Designing a nanobody against cystatin F

The patch of cystatin F that this nanobody covers brings together a helix carrying a proline and an arginine, a largely hydrophobic stretch of strands with their connecting loop, and a short helical segment bearing a proline and a tryptophan.

Target sequence: MRAATLLTLCCLAAGSCRAPPDFCSQDLNLGIQPGSPKPINTNDPRVLKAARYSVEQFNNYTNDIFLYKEAHISKALVQVVKGLKYMIEVQISRTTCRKTSHPTLDHCDFQTNPALQQTLWCYSVVWVIPWLQWVQVPVLRCH

Starting nanobody: EVQLVESGGGVVQPGGSLRLSCVASRITFPIYLMAWYRQTPGNQRDWLATIFIDGSTEYADSVKGRFTVSRDNAKNTVYLQMNSLRPEDTALYYCRDDDFDYWGQGTLVTVSS

Structure prediction before any mutation:
């Protein structure tokens, strides 16, 4: 398997591009040695905040009339790098809040009308460097 | 909710040393990032150093070589060893759970010239 082939697999959907977690973490060891990814409690406030960053990115890059909100986090890993990387599996679900209203997601309720309900399963990577007040979501795949 | 308490501040002469401590309590989840900040009157809090759960560290240029951060995960305590102190190091020193924005109340360091 060539590195170019693996990089092609990293760009799967929704304009997000990422390498597979196991492969990419090996590539990051040159010159800087990141820690191993480790399980983190899905109720941890840091994980909850990472899920919010993920769904906010989803809302920014998609054209749905309604905003999505994080509904359930099924798995989370954390990795010490230059900052912290969170690798999360999160369900996001459509809310009753319209994107054009620019509401705070905290006040958005999930859709209850079956014709409007939509839930997506997402994998995301959230990278935070808090002392620089910097956050990115380099990977977001939802289906 | 995490509670952070700083201690070890005091008055010291220029060139002296102090060791600050930050004890975390009411911990529901491991604290992955602990940071030290300082504040002088009328200014924003300045980042000084961060220590990760694995012991790795980052420092602001203004304190590299003089300040050392360490942690004892068994005691949920983070330390700031401050050497070669200068009058401009006079400030209120805070620890922070940097990833989640929890702050202590601060401990005062005065470097008298």
């Amino acid at each position: 398997m060539r590195a170019a082939t693996l990089l092609t697999l990293c760009c799967l959907a929704a304009g997000s591009c990422r390498a597979p977690p196991d492969f990419c973490s090996q590539d990051l060891n040159l010159g800087i040695q990141p820690g191993s990814p480790k399980p983190i409690n899905t109720n941890d406030p840091r994980v909850l905040k990472a899920a919010r960053y993920s769904v906010e990115q989803f809302n920014n890059y998609t054209n749905d009339i309604f905003l999505y909100k994080e509904a359930h986090i099924s798995k989370a890993l954390v990795q010490v790098v230059k900052g912290l990387k969170y690798m999360i599996e999160v369900q996001i679900s459509r809310t009753t809040c319209r994107k054009t209203s620019h509401p705070t997601l905290d006040h958005c309720d999930f859709q209850t009308n079956p014709a409007l309900q939509q839930t997506l399963w997402c994998y995301s990577v959230v990278w935070v460097i808090p002392w620089l007040q910097w956050v990115q979501v380099p990977v977001l795949r939802c289906h | 909710e995490v509670q952070l308490v700083e201690s070890g501040g005091g008055v010291v002469q220029p060139g002296g040393s102090l060791r600050l401590s930050c004890v975390a309590s009411r911990i529901t989840f491991p604290i992955y990032l602990m940071a030290w900040y300082r504040q002088t009157p009328g200014n924003q809090r300045d980042w000084l150093a961060t220590i990760f759960i694995d012991g790795s560290t980052e420092y602001a240029d203004s304190v590299k070589g003089r300040f050392t951060v360490s942690r004892d995960n068994a005691k949920n305590t983070v330390y700031l060893q401050m050497n070669s102190l200068r009058p401009e190091d006079t400030a209120l020193y805070y620890c922070r759970d940097d990833d989640f924005d929890y702050w202590g109340q601060g401990t005062l360091v005065t470097v008298s010239s």

Residues are numbered sequentially along each chain, without an antibody numbering scheme, and every swap is in the binder. None of these binders has been made or tested, so all structures and binding effects are computed predictions.

1. The binder bearing P30Y is predicted to underperform the starting design. Pro30, in CDR1, makes a backbone hydrogen bond to the target's Arg46, while the tyrosine variant has no reliable docked pose. Proline restricts the backbone, so it may hold the loop in shape for that bond. Pro30 stays.

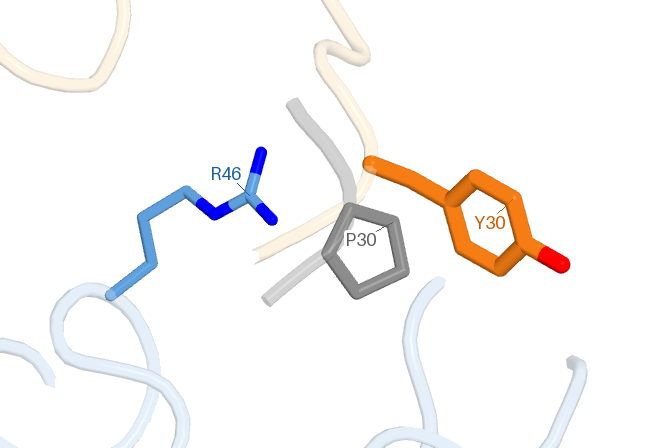
P30Y beside the target's Arg46, with the old side chain in gray, the new one in orange and target residues in blue. Each close-up shows one of several predicted models, with close polar atoms joined by dashes; the text goes by what most predictions agree on, which may be fewer bonds.

2. The predicted effect of T50V is favorable. Both side chains at this CDR2 position pack against the target's Trp131. Valine has nearly the shape of threonine, with a methyl replacing the hydroxyl, which probably suits the indole ring better. Although the binder's Asp97 loses its salt bridge to the target's Arg46, this becomes the best design so far.

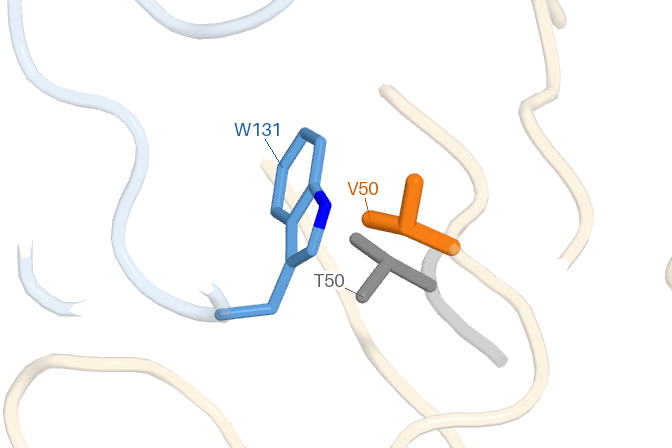
T50V with the target's Trp131.

3. Under I53L, predicted affinity drops sharply. Ile53, in CDR2, only grazes the target's Val80, yet moving its branch point leaves the model unable to place the binder convincingly. So light a contact doesn't explain the loss, and the swap is dropped.

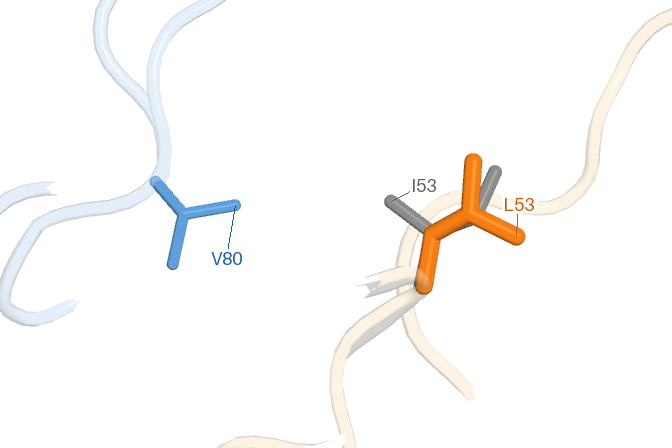
I53L near the target's Val80.

4. If L33W is introduced, binding is expected to stay about the same. Leu33, in CDR1, rests on the target's Leu84 and Pro130, and tryptophan also reaches Trp131. Elsewhere, the binder's Tyr37 gains a hydrogen bond to the Trp131 backbone, its Trp47 meets Leu132, and its Asp98 shifts from Pro130 to Arg46. However, the binder's Asp99 loses its packing and salt bridge with Arg46. The gains and losses may cancel, and Leu33 is kept.

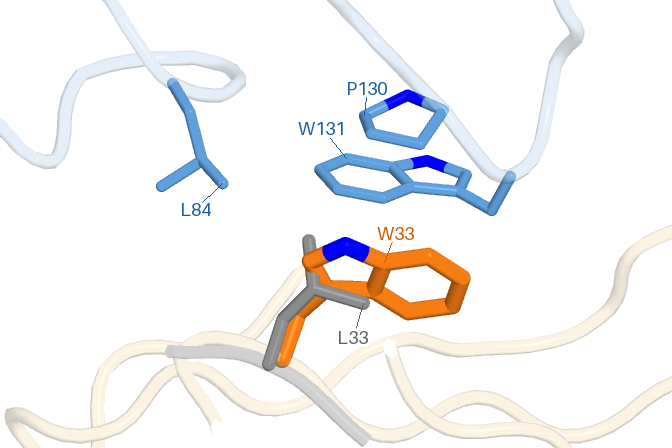
L33W with the target's Leu84, Pro130 and Trp131.

5. The computed verdict on L33N is greatly reduced binding. Leucine's packing on the target's Leu84 and Pro130 gives way to a complex with no dependable pose. Since leucine and tryptophan both serve here, the likely problem is a small polar amide facing a greasy surface. Leucine stays again.

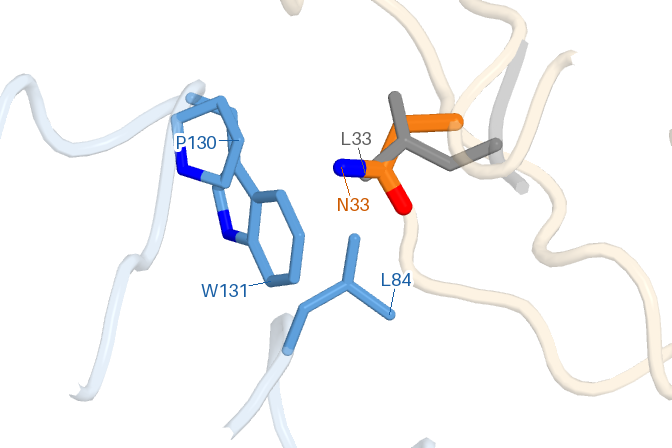
L33N with the target's Leu84, Pro130 and Trp131.

6. With F29H, the binder is predicted to perform like the best design so far. Phe29, in CDR1, lies against the target's Asn43, Asp44 and Pro45, whereas histidine touches only Pro45. That suggests the contacts with the polar residues add little. The swap is not carried forward.

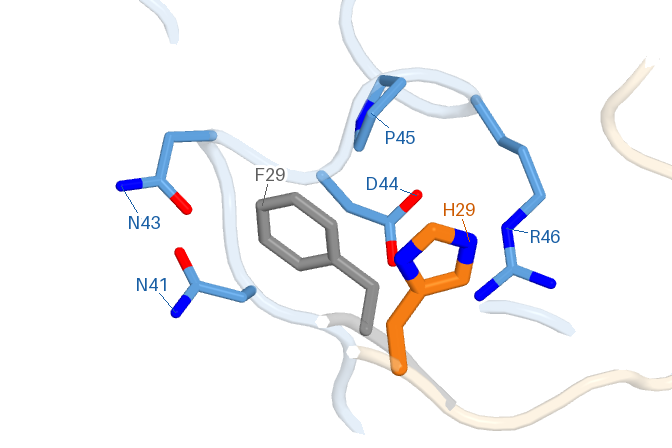
F29H by the target's Asn43, Asp44 and Pro45.

7. Y32R has a strongly unfavorable predicted effect. Tyr32, in CDR1, packs against the target's Ile40, Arg46, Val78 and Leu84, and the arginine variant yields no trustworthy pose. The swap removes a broad ring from mostly hydrophobic surroundings and would bring a positive charge near Arg46, either of which could hurt. Tyr32 remains.

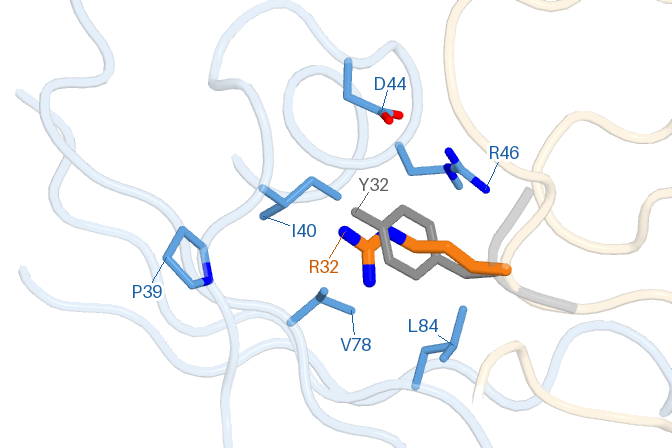
Y32R laid onto the earlier design's pose, with the target's Ile40, Arg46, Val78 and Leu84.

8. Under I53Y, modelled affinity falls a long way. Isoleucine's glancing contact with the target's Val80 is again all there is to lose, but the variant cannot be docked with confidence. Leucine fares badly too, so bulk alone is an unlikely cause. Ile53, which stays, may support the shape of CDR2.

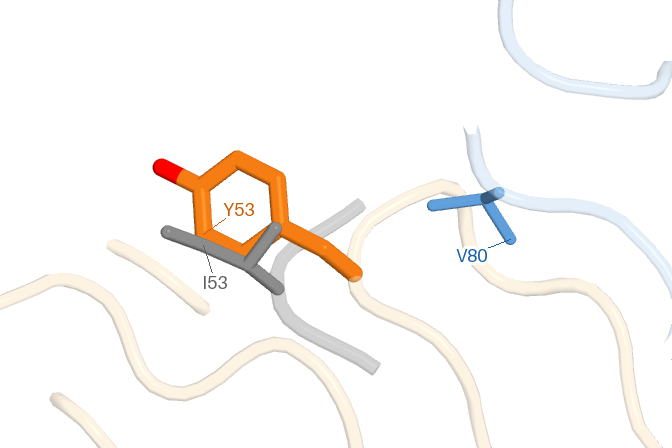
I53Y near the target's Val80.

9. If V50I goes in, binding is predicted to weaken greatly. Val50 sits against the target's Trp131, and with isoleucine no convincing pose emerges. Threonine and valine both fit, so I read this as a tight space with no room for an extra carbon. Val50 is retained.

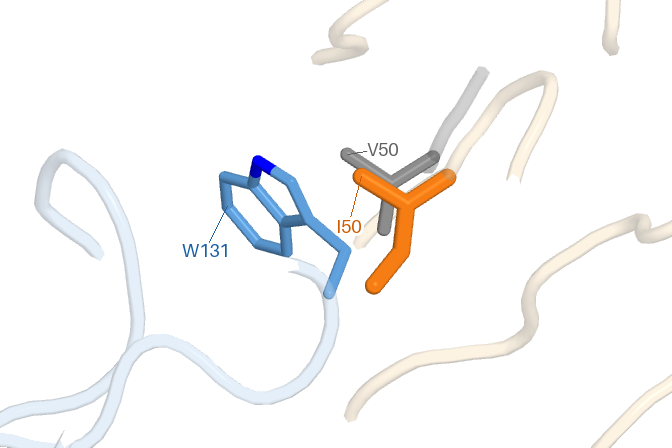
V50I with the target's Trp131.

10. For F52M, the computed verdict is improved binding. Phe52, in CDR2, contacts the target's Val80, Gly83, Leu84 and Trp131. Methionine keeps only Val80 and Trp131, while the binder's Leu33 now reaches Trp131 as well. A slim, flexible hydrophobic chain may let its neighbors settle around the tryptophan better than a rigid ring does. This is now the best design so far.

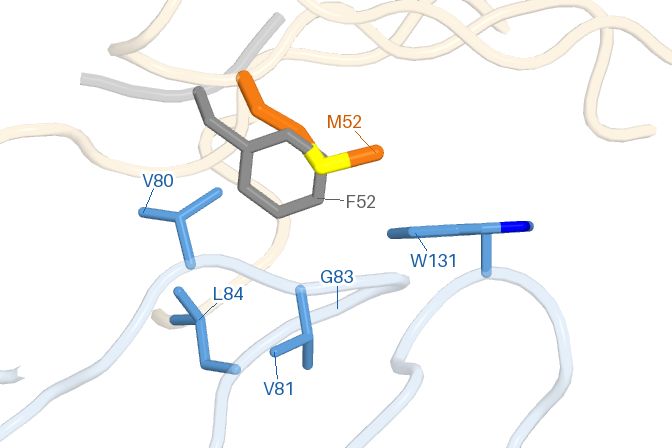
F52M with the target's Val80, Gly83, Leu84 and Trp131.

11. The binder bearing F29L is predicted to outperform the best design so far. At this stage Phe29 touches the target's Asp44 and Pro45, and leucine touches just Pro45. Histidine has that same contact without a gain, so the contacts alone don't explain the result. A compact aliphatic group may simply suit the proline better than either ring. Leu29 is carried forward.

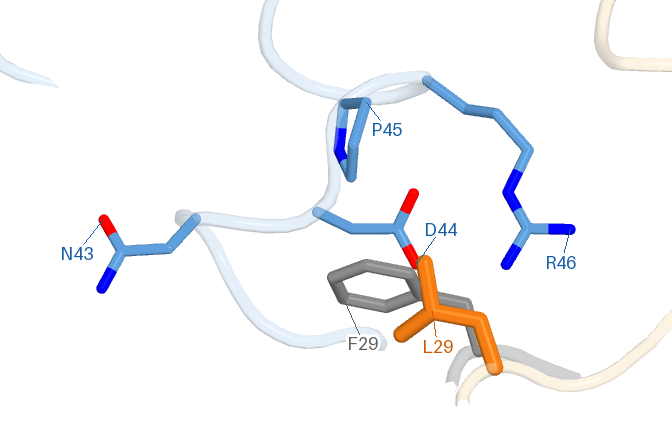
F29L by the target's Asp44 and Pro45.

12. D54N has essentially no predicted effect on binding. Aspartate and asparagine at this CDR2 position both lean on the target's Val80. They are similar in shape, and valine offers no charge to pair with, so the negative charge seems dispensable. Asp54 is left in place.

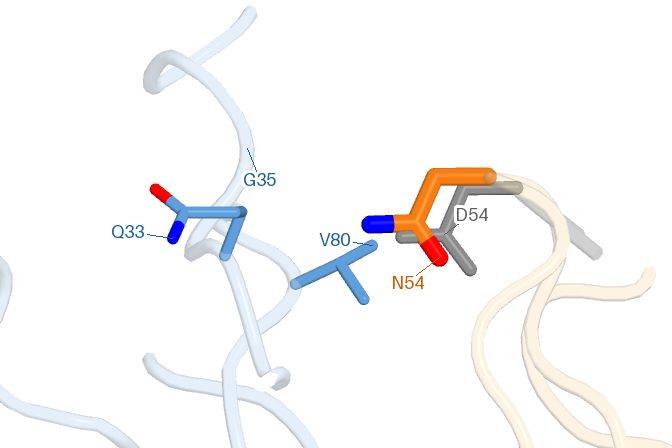
D54N with the target's Gln33, Gly35 and Val80.

13. Under M52I, predicted affinity goes down steeply. Isoleucine still contacts the target's Val80 and Trp131, as methionine does, but the binder's Glu58 loses its packing on Trp131. Unlike methionine and phenylalanine, isoleucine branches right next to the backbone, which may disturb the fit around the tryptophan. Met52 stays.

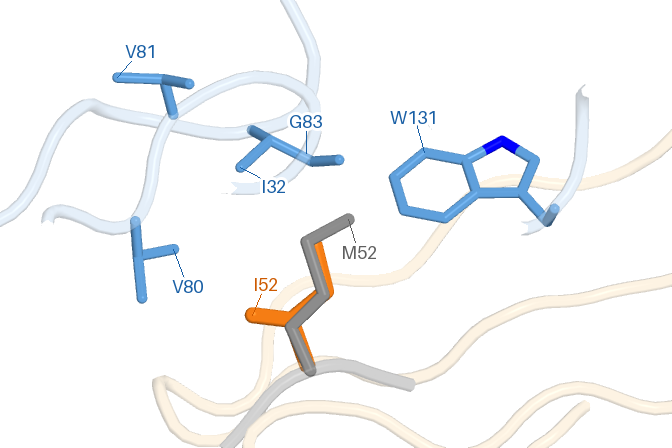
M52I with the target's Val80, Gly83 and Trp131.

14. If D99I is introduced, binding is expected to become much weaker. Asp99, in CDR3, packs against the target's Arg46, forms a salt bridge with it and hydrogen bonds to Tyr86. Isoleucine can make neither polar interaction, which probably explains why the variant finds no credible pose. The aspartate is kept.

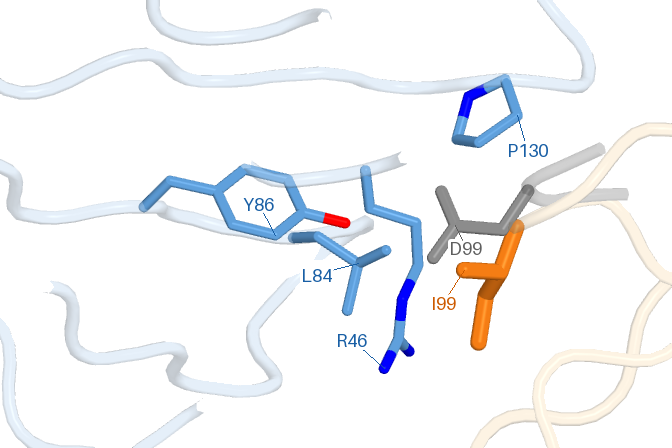
D99I with the target's Arg46, Leu84, Tyr86 and Pro130.

15. The modelled verdict on Y32G is far weaker binding. Tyr32 now packs on the target's Arg46, Val78 and Leu84, and with glycine the binder's placement becomes unreliable. Taken with the arginine variant, this suggests that the ring's packing matters in itself, since removing it hurts even without an added charge. Tyr32 is retained.

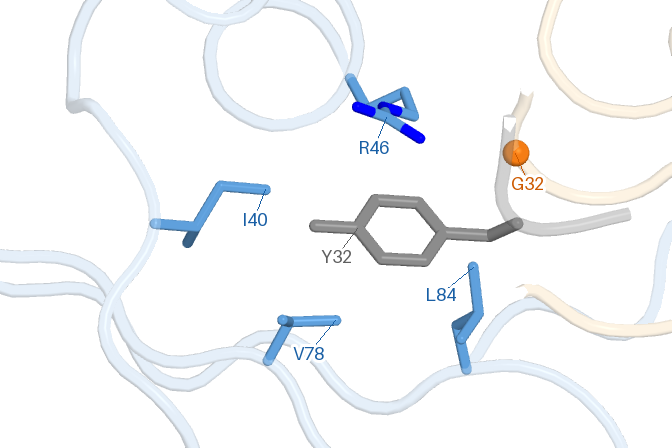
Y32G with the target's Ile40, Arg46, Val78 and Leu84.

16. With D98N, the binder is predicted to do about as well as the best design so far. Asp98, in CDR3, packs on the target's Pro130 and hydrogen bonds to the Trp131 backbone. Asparagine keeps the packing but loses that bond, and the binder's Leu29 slips off Pro45. The contacts don't show why these losses cost so little. The swap is not adopted.

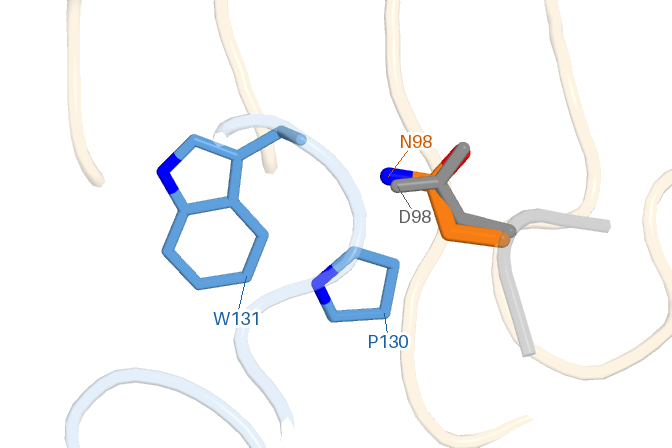
D98N with the target's Pro130 and Trp131.

The best design overall is F29L+T50V+F52M. It is predicted to bind far better than the starting nanobody, though confidence in its modelled interface is only moderate.

Final sequence: EVQLVESGGGVVQPGGSLRLSCVASRITLPIYLMAWYRQTPGNQRDWLAVIMIDGSTEYADSVKGRFTVSRDNAKNTVYLQMNSLRPEDTALYYCRDDDFDYWGQGTLVTVSS

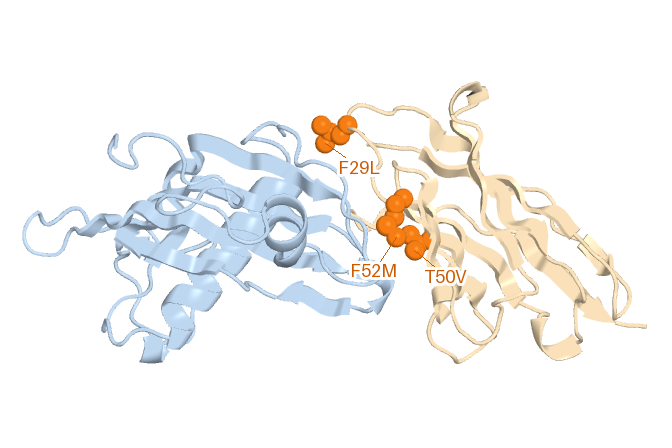
The whole final complex, with the target in pale blue, the binder in pale orange and the side chains that differ from the start as orange spheres.

So what does cystatin F want from a binder? Around the target's Trp131, the predictions favor closely fitted hydrophobic side chains: valine at binder position 50, flexible methionine at 52, and leucine at 33, where tryptophan does about as well. The binder's Trp47 and Glu58 also pack there, though neither is varied here.

Around the target's Arg46, they favor an acidic Asp99 that also reaches Tyr86, Pro30 with its backbone hydrogen bond, and an aromatic Tyr32 that extends onto Val78 and Leu84. The target's neighboring Pro45 is best served by leucine at binder position 29, alongside the unvaried Phe100. Binder positions 54 and 98 accept either aspartate or asparagine.

The predictions argue against isoleucine at binder positions 50 and 52, a small polar residue at 33, and giving up Pro30, the ring at 32 or the carboxylate at 99. Ile53 is also best left alone despite its slight contact. Overall, they favor a good fit over added bulk or extra contacts.